# Design review: a minibinder for a Cro/CI family regulator

The target is a Cro/CI family transcriptional regulator from Bacillaceae, or possibly one domain of it: MPVKNNIKQIRKERGIKQLKMAEDLQVTRQTFTAIENNKYNPSLELALKIVKYFDVPLQDVFILEEEEKK

The starting design is a 93-residue minibinder: SARMAMLRALKKAKKLVRKFPGIKGYHKAMDMLDKVERALKKGKLTNDALNELGFLFQTPLQRVAKALKGTKDEKKYSKQFNEILDVIDDHIQ

Modelled complex:
């Protein structure tokens, strides 16, 4: 199961078009669409590029569900 | 409403895809668009259902656009495909 993310929410809050962000990240629109809809995980490299693109902490973008905090 | 905007975009999408009856996967793309259309017409949808239908609507369009890659039709129709995909994105969560 893919890691949950807030990519679509953040992109839309900033008024960034899906095509524009896909082009800026050098991925196909199809790949970006699937990632922001939680259909599969980006590579580690792409995940880091997304975090840098938004300039926010990684935990604001990608939600790792912990079953219980230790 | 988002449902009505998506139904209008779907009408445009079917008209666009019908321009390419010779591509591989044409009938599968049209069948998928027809299924999305039927689901959108059935009445009230939760936001989650509408978002999932939006993703399912994008899939055949992106498949047809991929089938045109490397042809002169790719560049000729790229804007039309992206405009429809933008409408879908604008109206789902």

The site is polar and rich in positive charge. From binder helix 3, E52 forms a salt bridge with target K39, F55 rests against target T33, N37 and K39, and Q62 meets target Q30 and T33. From helix 4, binder N82, L85 and D86 gather around target R29, while D89 pairs with target R11 and K12. The binder's tail makes backbone hydrogen bonds with target K8 and K12.

All structures and binding changes here are computed predictions, not measurements. Replacements always refer to the binder, and each candidate is built on, and compared with, the best design so far.

## 1. G54Q+S78N

The predicted grip of the G54Q+S78N variant on the target tightens. Binder G54 has no steady contact, whereas Q54 hydrogen-bonds to target K8 and N37 and lies against T33. Binder N51 and Q58 gain hydrogen bonds, while F55 and Q62 give up some contacts. Position 78 stays off the interface, so Q54 is the likelier contributor, though it is not tested alone. Both replacements carry forward.

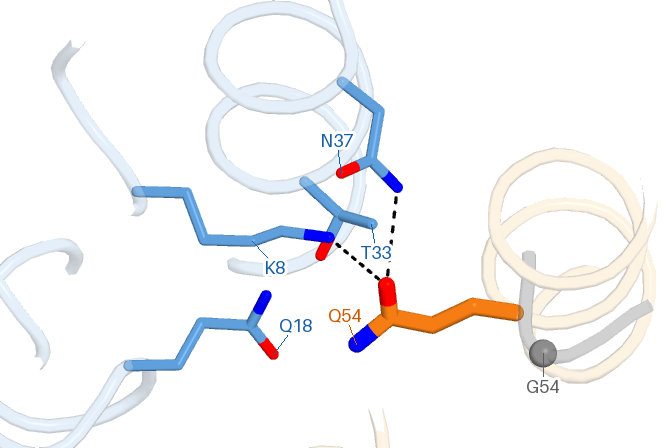
G54Q beside target K8, Q18, T33 and N37, with the old side chain gray, the new one orange and target residues blue. Throughout, dashed lines are the polar contacts of just the one model drawn; some don't hold up in repeat predictions, and the text doesn't count them.

## 2. A13G+E74A

With A13G+E74A in place, the binder is predicted to bind more loosely. Neither position touches the target steadily before or after, so contacts do not explain the result. Glycine may destabilize binder helix 1. The candidate is dropped.

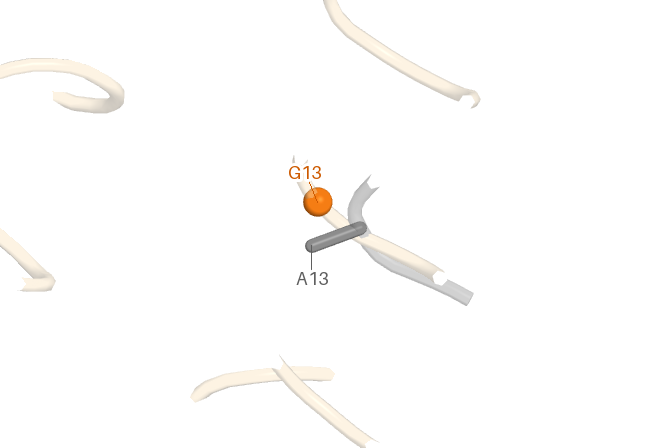
A13G, with no target residue near enough to draw.

## 3. A5K+Q58A

Following A5K+Q58A, the modelled complex is far more stable. Binder Q58 hydrogen-bonds to target T33 and the Q30 backbone; A58 simply nestles against both residues. Binder I92 gains packing against target K12, while N51, L85 and D89 each shed a contact. A small, helix-friendly side chain may fit position 58 better, although an effect of K5, away from the interface, cannot be excluded. Both replacements are kept.

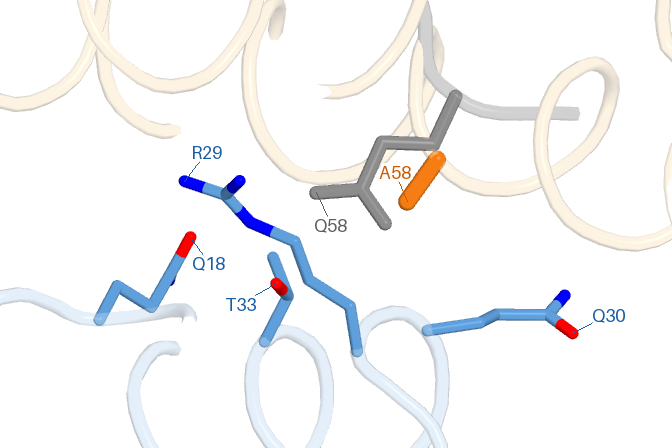
Q58A with target Q18, R29, Q30 and T33.

## 4. D86L+D90A

The computed grip of D86L+D90A loosens sharply. In the best design so far, binder D86 and D90 form salt bridges with target R29 and K17, respectively. The candidate cannot be placed reliably on the target, plausibly because neutral side chains leave these charges without partners. Both aspartates stay.

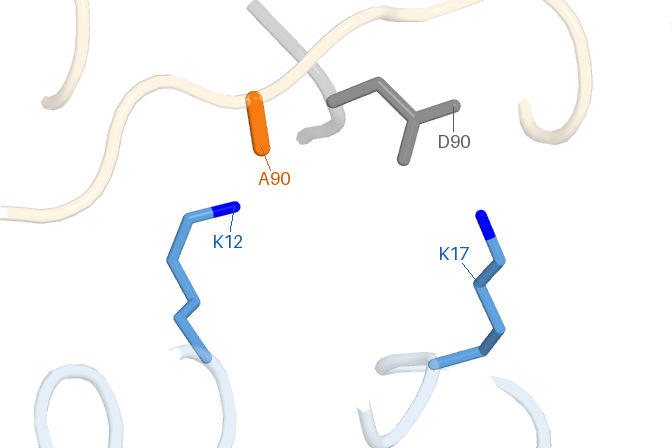
D90A overlaid on the earlier design's pose, near target K12 and K17.

## 5. A58G+L85V

Once A58G+L85V is introduced, the binder is expected to bind much more loosely. Binder A58 sits against target Q30 and T33, but glycine only grazes Q30. Binder V85 still meets target R29, as leucine does. Lost methyl packing may matter, and both new residues suit a helix less well than those they replace. Neither is kept.

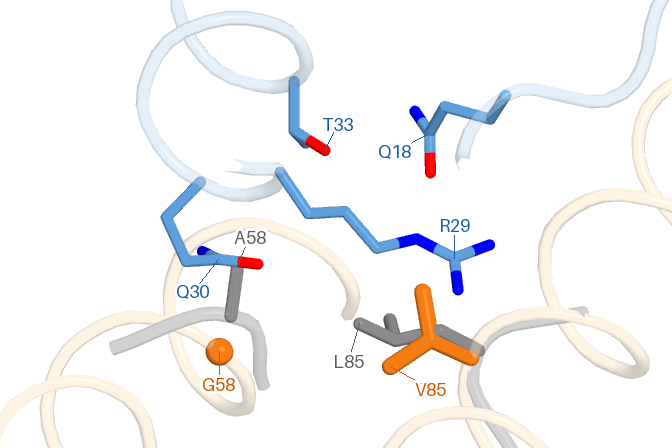
L85V and A58G with target Q18, R29, Q30 and T33.

## 6. F55Y+F57L+T59N+L85M

Following F55Y+F57L+T59N+L85M, the predicted complex is more stable. The replaced positions keep their partners: binder Y55 lies against target A34 and K39, N59 hydrogen-bonds to target Q30, and M85 rests on target R29. Position 57 has no steady contact either way.

The gain appears at unchanged binder Q62, which now hydrogen-bonds to the backbone of target R29 and Q30. This suggests a subtle reseating of the helices, which cannot be assigned to any one replacement. All four carry forward.

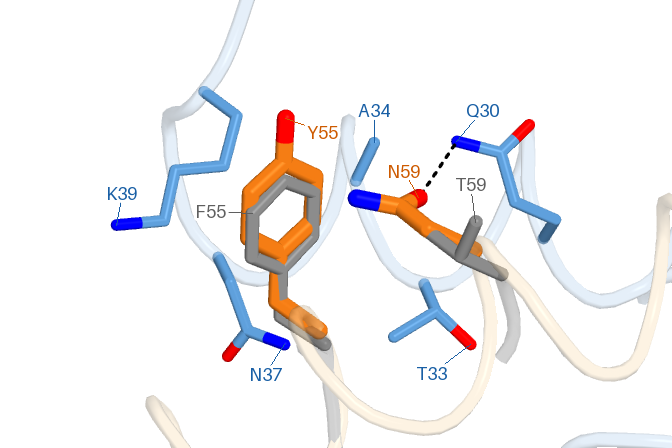
F55Y and T59N with target Q30, T33, A34, N37 and K39.

## 7. Q62S+M85D

The modelled grip of Q62S+M85D weakens greatly. Binder Q62 contacts target T28 and bonds to the R29 and Q30 backbone, which the shorter serine hardly reaches. Binder D85 only brushes target Q18 and R29, giving up methionine's packing without forming a salt bridge. Binder F81 picks up contact with target R29, but Q54, A58 and N82 lose contacts. The candidate is set aside.

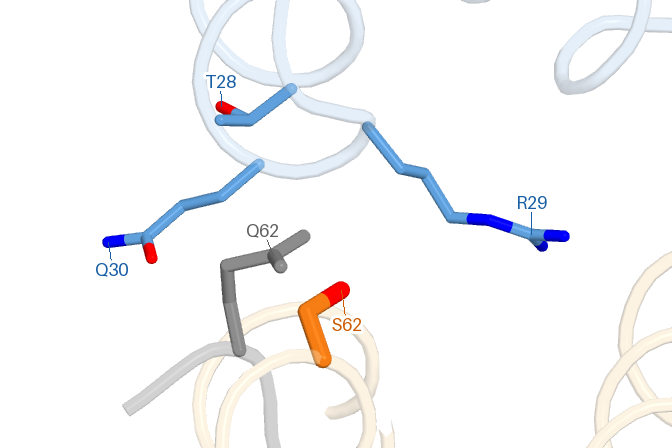
Q62S with target T28, R29 and Q30.

## 8. E52R+Q54Y

With E52R+Q54Y, the binder is predicted to bind far more loosely. Binder E52 pairs with target K39, and Q54 bonds to target K8 and N37. No dependable pose emerges for the candidate. Arginine would face a like charge, and tyrosine may be too bulky to stand in for glutamine. Neither is retained.

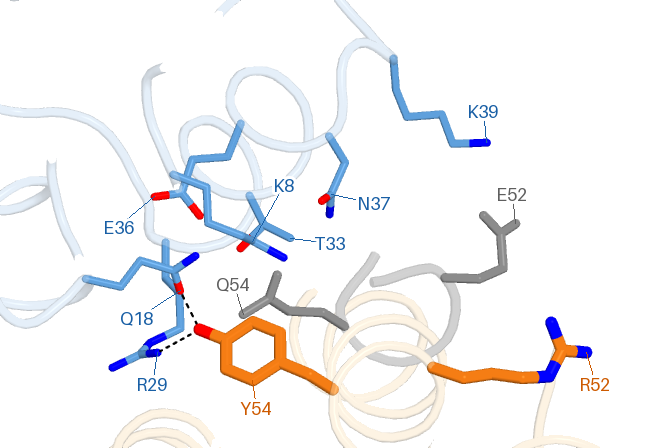
Q54Y and E52R with target residues including K8, T33, N37 and K39.

## 9. D89T+D90E

After D89T+D90E, the computed complex is much less stable. Binder D89 bridges to target R11 and K12, and D90 to target K17; the candidate's own contacts are uncertain. Threonine removes a charge while glutamate preserves one, making position 89 the stronger suspect. The pair is discarded.

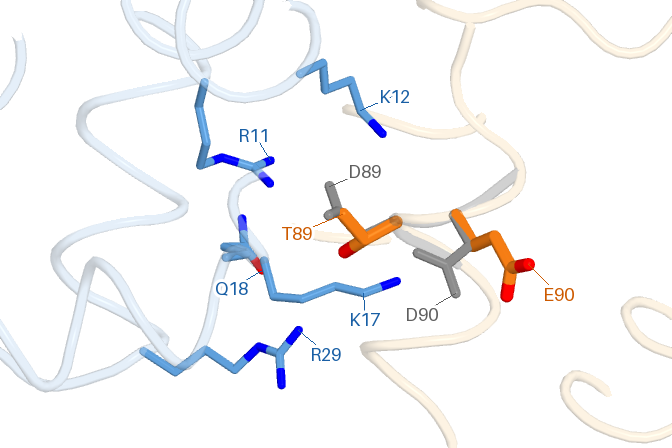
D89T and D90E overlaid on the earlier pose, near target R11, K12, K17, Q18 and R29.

## 10. M85I+D86L

The predicted hold of M85I+D86L loosens markedly. Binder M85 and D86 both engage target R29, through packing and charge respectively. As in candidate 4, which shares D86L, no reliable pose results. That points toward the lost salt bridge, though isoleucine's branching may also contribute. Neither is kept.

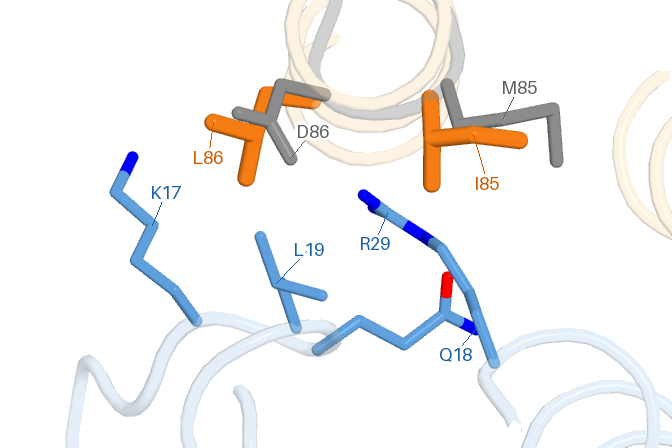
M85I and D86L overlaid on the earlier pose, near target K17, Q18, L19 and R29.

## 11. N59L+I92Y

Once N59L+I92Y is made, the binder is expected to bind far more weakly. Binder L59 touches target Q30 but cannot make asparagine's hydrogen bond. Binder Y92 keeps the backbone bond with target K12 but loses isoleucine's packing. Binder Q62 also releases the target backbone, and new contacts from N51 and M85 apparently do not compensate. The candidate is dropped.

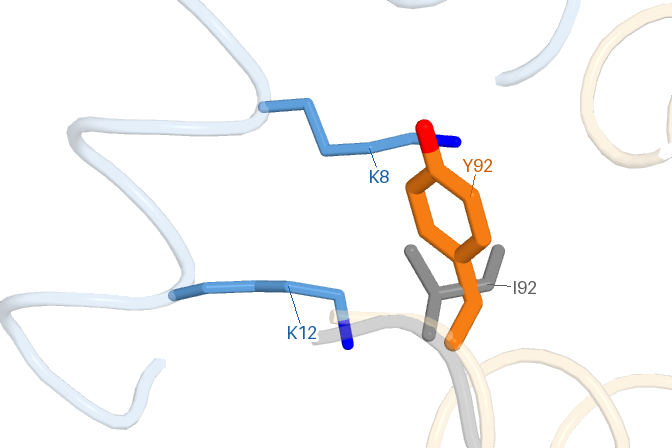
I92Y with target K8 and K12.

## 12. Q54R+D86N

Following Q54R+D86N, the modelled complex is far less stable. Arginine would put positive charge where binder Q54 bonds to target K8. Asparagine keeps the shape of binder D86 but not the charge that pairs with target R29. Poorer charge matching is a reasonable inference, though there is no trustworthy pose to check. Neither carries forward.

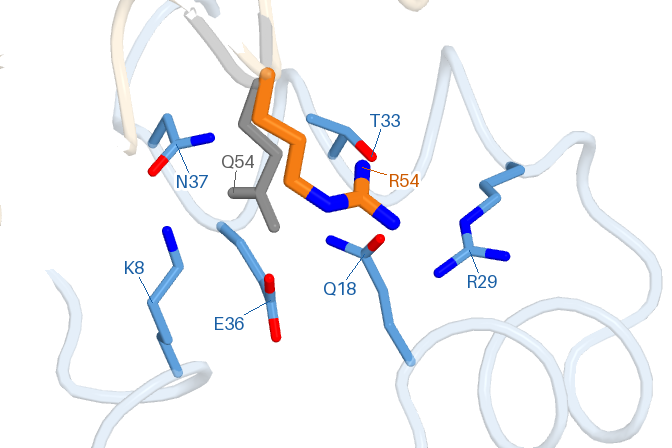
Q54R overlaid on the earlier pose, with target residues including K8, T33, E36 and N37.

## 13. N82Q+D89E

The computed grip of N82Q+D89E slackens greatly. Each side chain grows by one methylene. Binder E89 keeps the salt bridges with target R11 and K12, and Q82 still meets target L19 and R29. However, position 82 loses its backbone hydrogen bond with R29, and binder Q62 lets go of the target backbone. Despite new bonds from binder N51, Q54 and M85, the extra length seems to disturb the fit. The shorter residues stay.

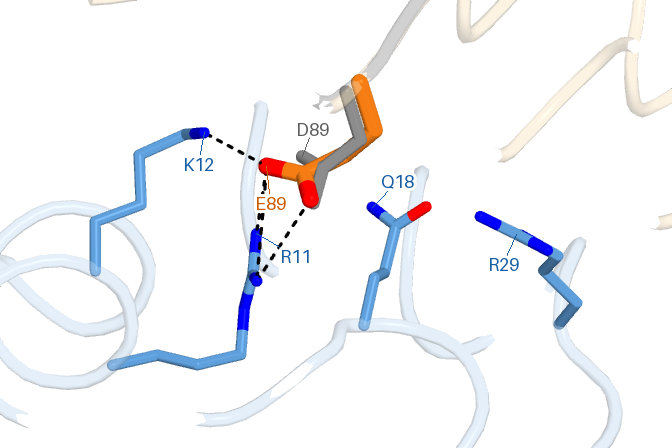
D89E with target R11, K12, Q18 and R29.

## 14. A58L+N82T+D89S+I92L

With A58L+N82T+D89S+I92L, predicted binding is much looser. The outgoing residues contact target Q30, L19, R29, R11 and K12, and the candidate has no well-defined pose. Crowding at binder position 58 and lost charge at 89 are plausible causes, but the effects cannot be separated. All four are discarded.

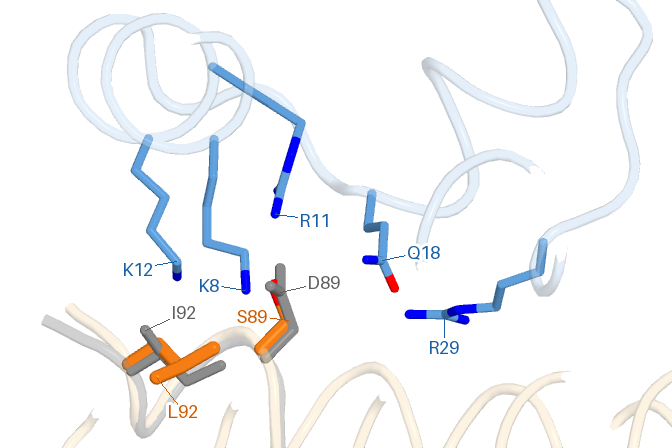
D89S and I92L overlaid on the earlier pose, near target K8, R11, K12, Q18 and R29.

## 15. N82V+Q93W

After N82V+Q93W, the complex is predicted to be far less stable. Binder V82 preserves packing against target L19 but loses asparagine's hydrogen bonds with R29. Position 93 only skims target K12 with either side chain, and binder N59 gains packing against target Q30. The lost bonds offer the simplest explanation. The candidate is not kept.

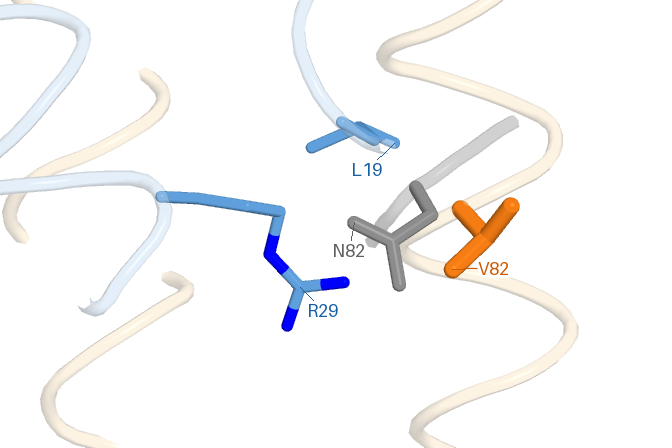
N82V with target L19 and R29.

## 16. D89Q+D90Q

The modelled grip of D89Q+D90Q loosens sharply. Glutamines can hydrogen-bond but cannot reproduce the aspartates' salt bridges with target R11, K12 and K17, and the candidate's placement is uncertain. Negative charge appears valuable here, even though binder D89 lies near the like-charged target E36. The aspartates remain.

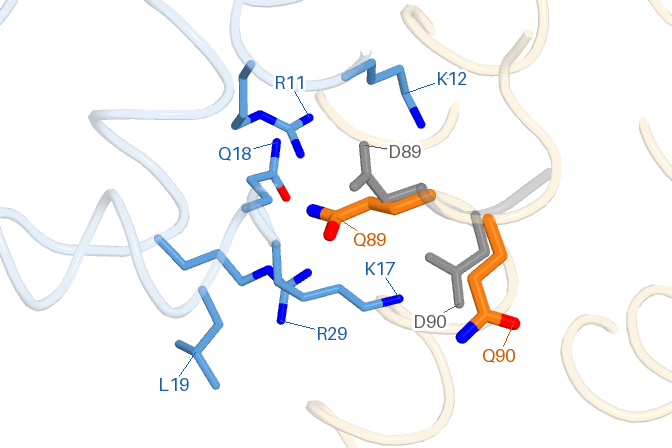
D89Q and D90Q overlaid on the earlier pose, with target residues including R11, K12 and K17.

## 17. M85L+D86H

Once M85L+D86H is introduced, the binder is expected to bind much more loosely. Both outgoing residues engage target R29, and the new contacts cannot be assigned reliably. Leucine at 85 meets that arginine in earlier designs, so suspicion falls mainly on exchanging the acid at 86 for histidine. The pair is dropped.

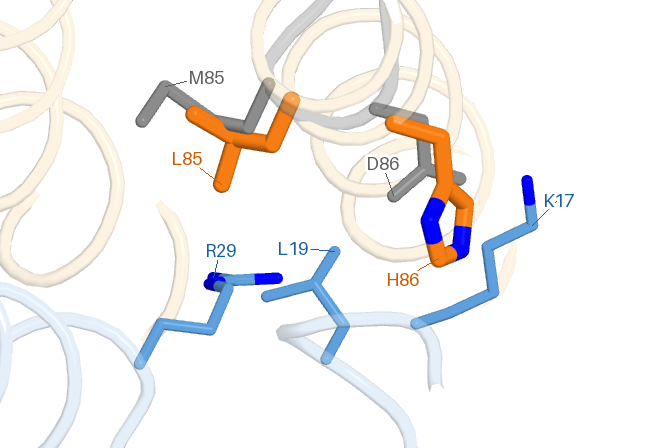
D86H and M85L with target K17, L19 and R29.

## 18. Q54L+Y55V

Following Q54L+Y55V, the computed complex is much less stable. Binder L54 loses glutamine's hydrogen bonds to target K8 and N37 and scarcely reaches T33. Binder V55 keeps contact with target K39 but trades A34 for N37. Losing the amide, the aromatic ring or both may be responsible. Neither replacement is kept.

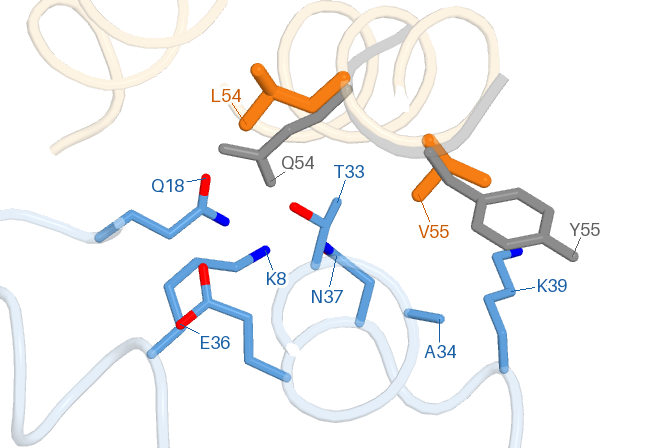
Y55V and Q54L with target residues including K8, T33, A34, N37 and K39.

## The resulting design and what the target favors

Candidate 6 is the best overall, with far stronger predicted binding than the start. It carries A5K+G54Q+F55Y+F57L+Q58A+T59N+S78N+L85M.

Its sequence is: SARMKMLRALKKAKKLVRKFPGIKGYHKAMDMLDKVERALKKGKLTNDALNELQYLLANPLQRVAKALKGTKDEKKYNKQFNEIMDVIDDHIQ

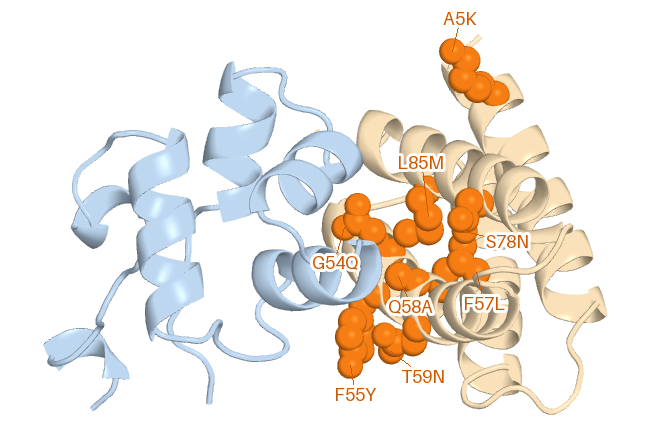
The final complex, with the target pale blue, the binder pale orange and side chains that differ from the start as orange spheres.

Because every candidate combines replacements, preferences at single positions are inferences. On binder helix 4, the predictions favor aspartates facing the target's basic residues: D86 for R29, D89 for R11 and K12, and D90 for K17. They also favor surrounding target R29 with a short amide at binder position 82 and a flexible hydrophobic side chain, such as methionine, at 85. In the tail, binder I92 supplies packing against target K12.

On helix 3, the predictions favor amides that reach polar partners: binder Q54 for target K8 and N37, N59 for target Q30, and Q62 for the backbone of target R29 and Q30. Alanine suits position 58, while an acid at 52 and an aromatic ring at 55 complement target K39.

The predictions argue against neutralizing the helix 4 acids, placing positive charge opposite target lysines, swapping hydrogen-bonding amides for hydrophobic residues, and putting glycine in the helices. Length deserves as much care as chemistry, since even lengthening positions 82 and 89 together by one carbon each is predicted to weaken binding greatly.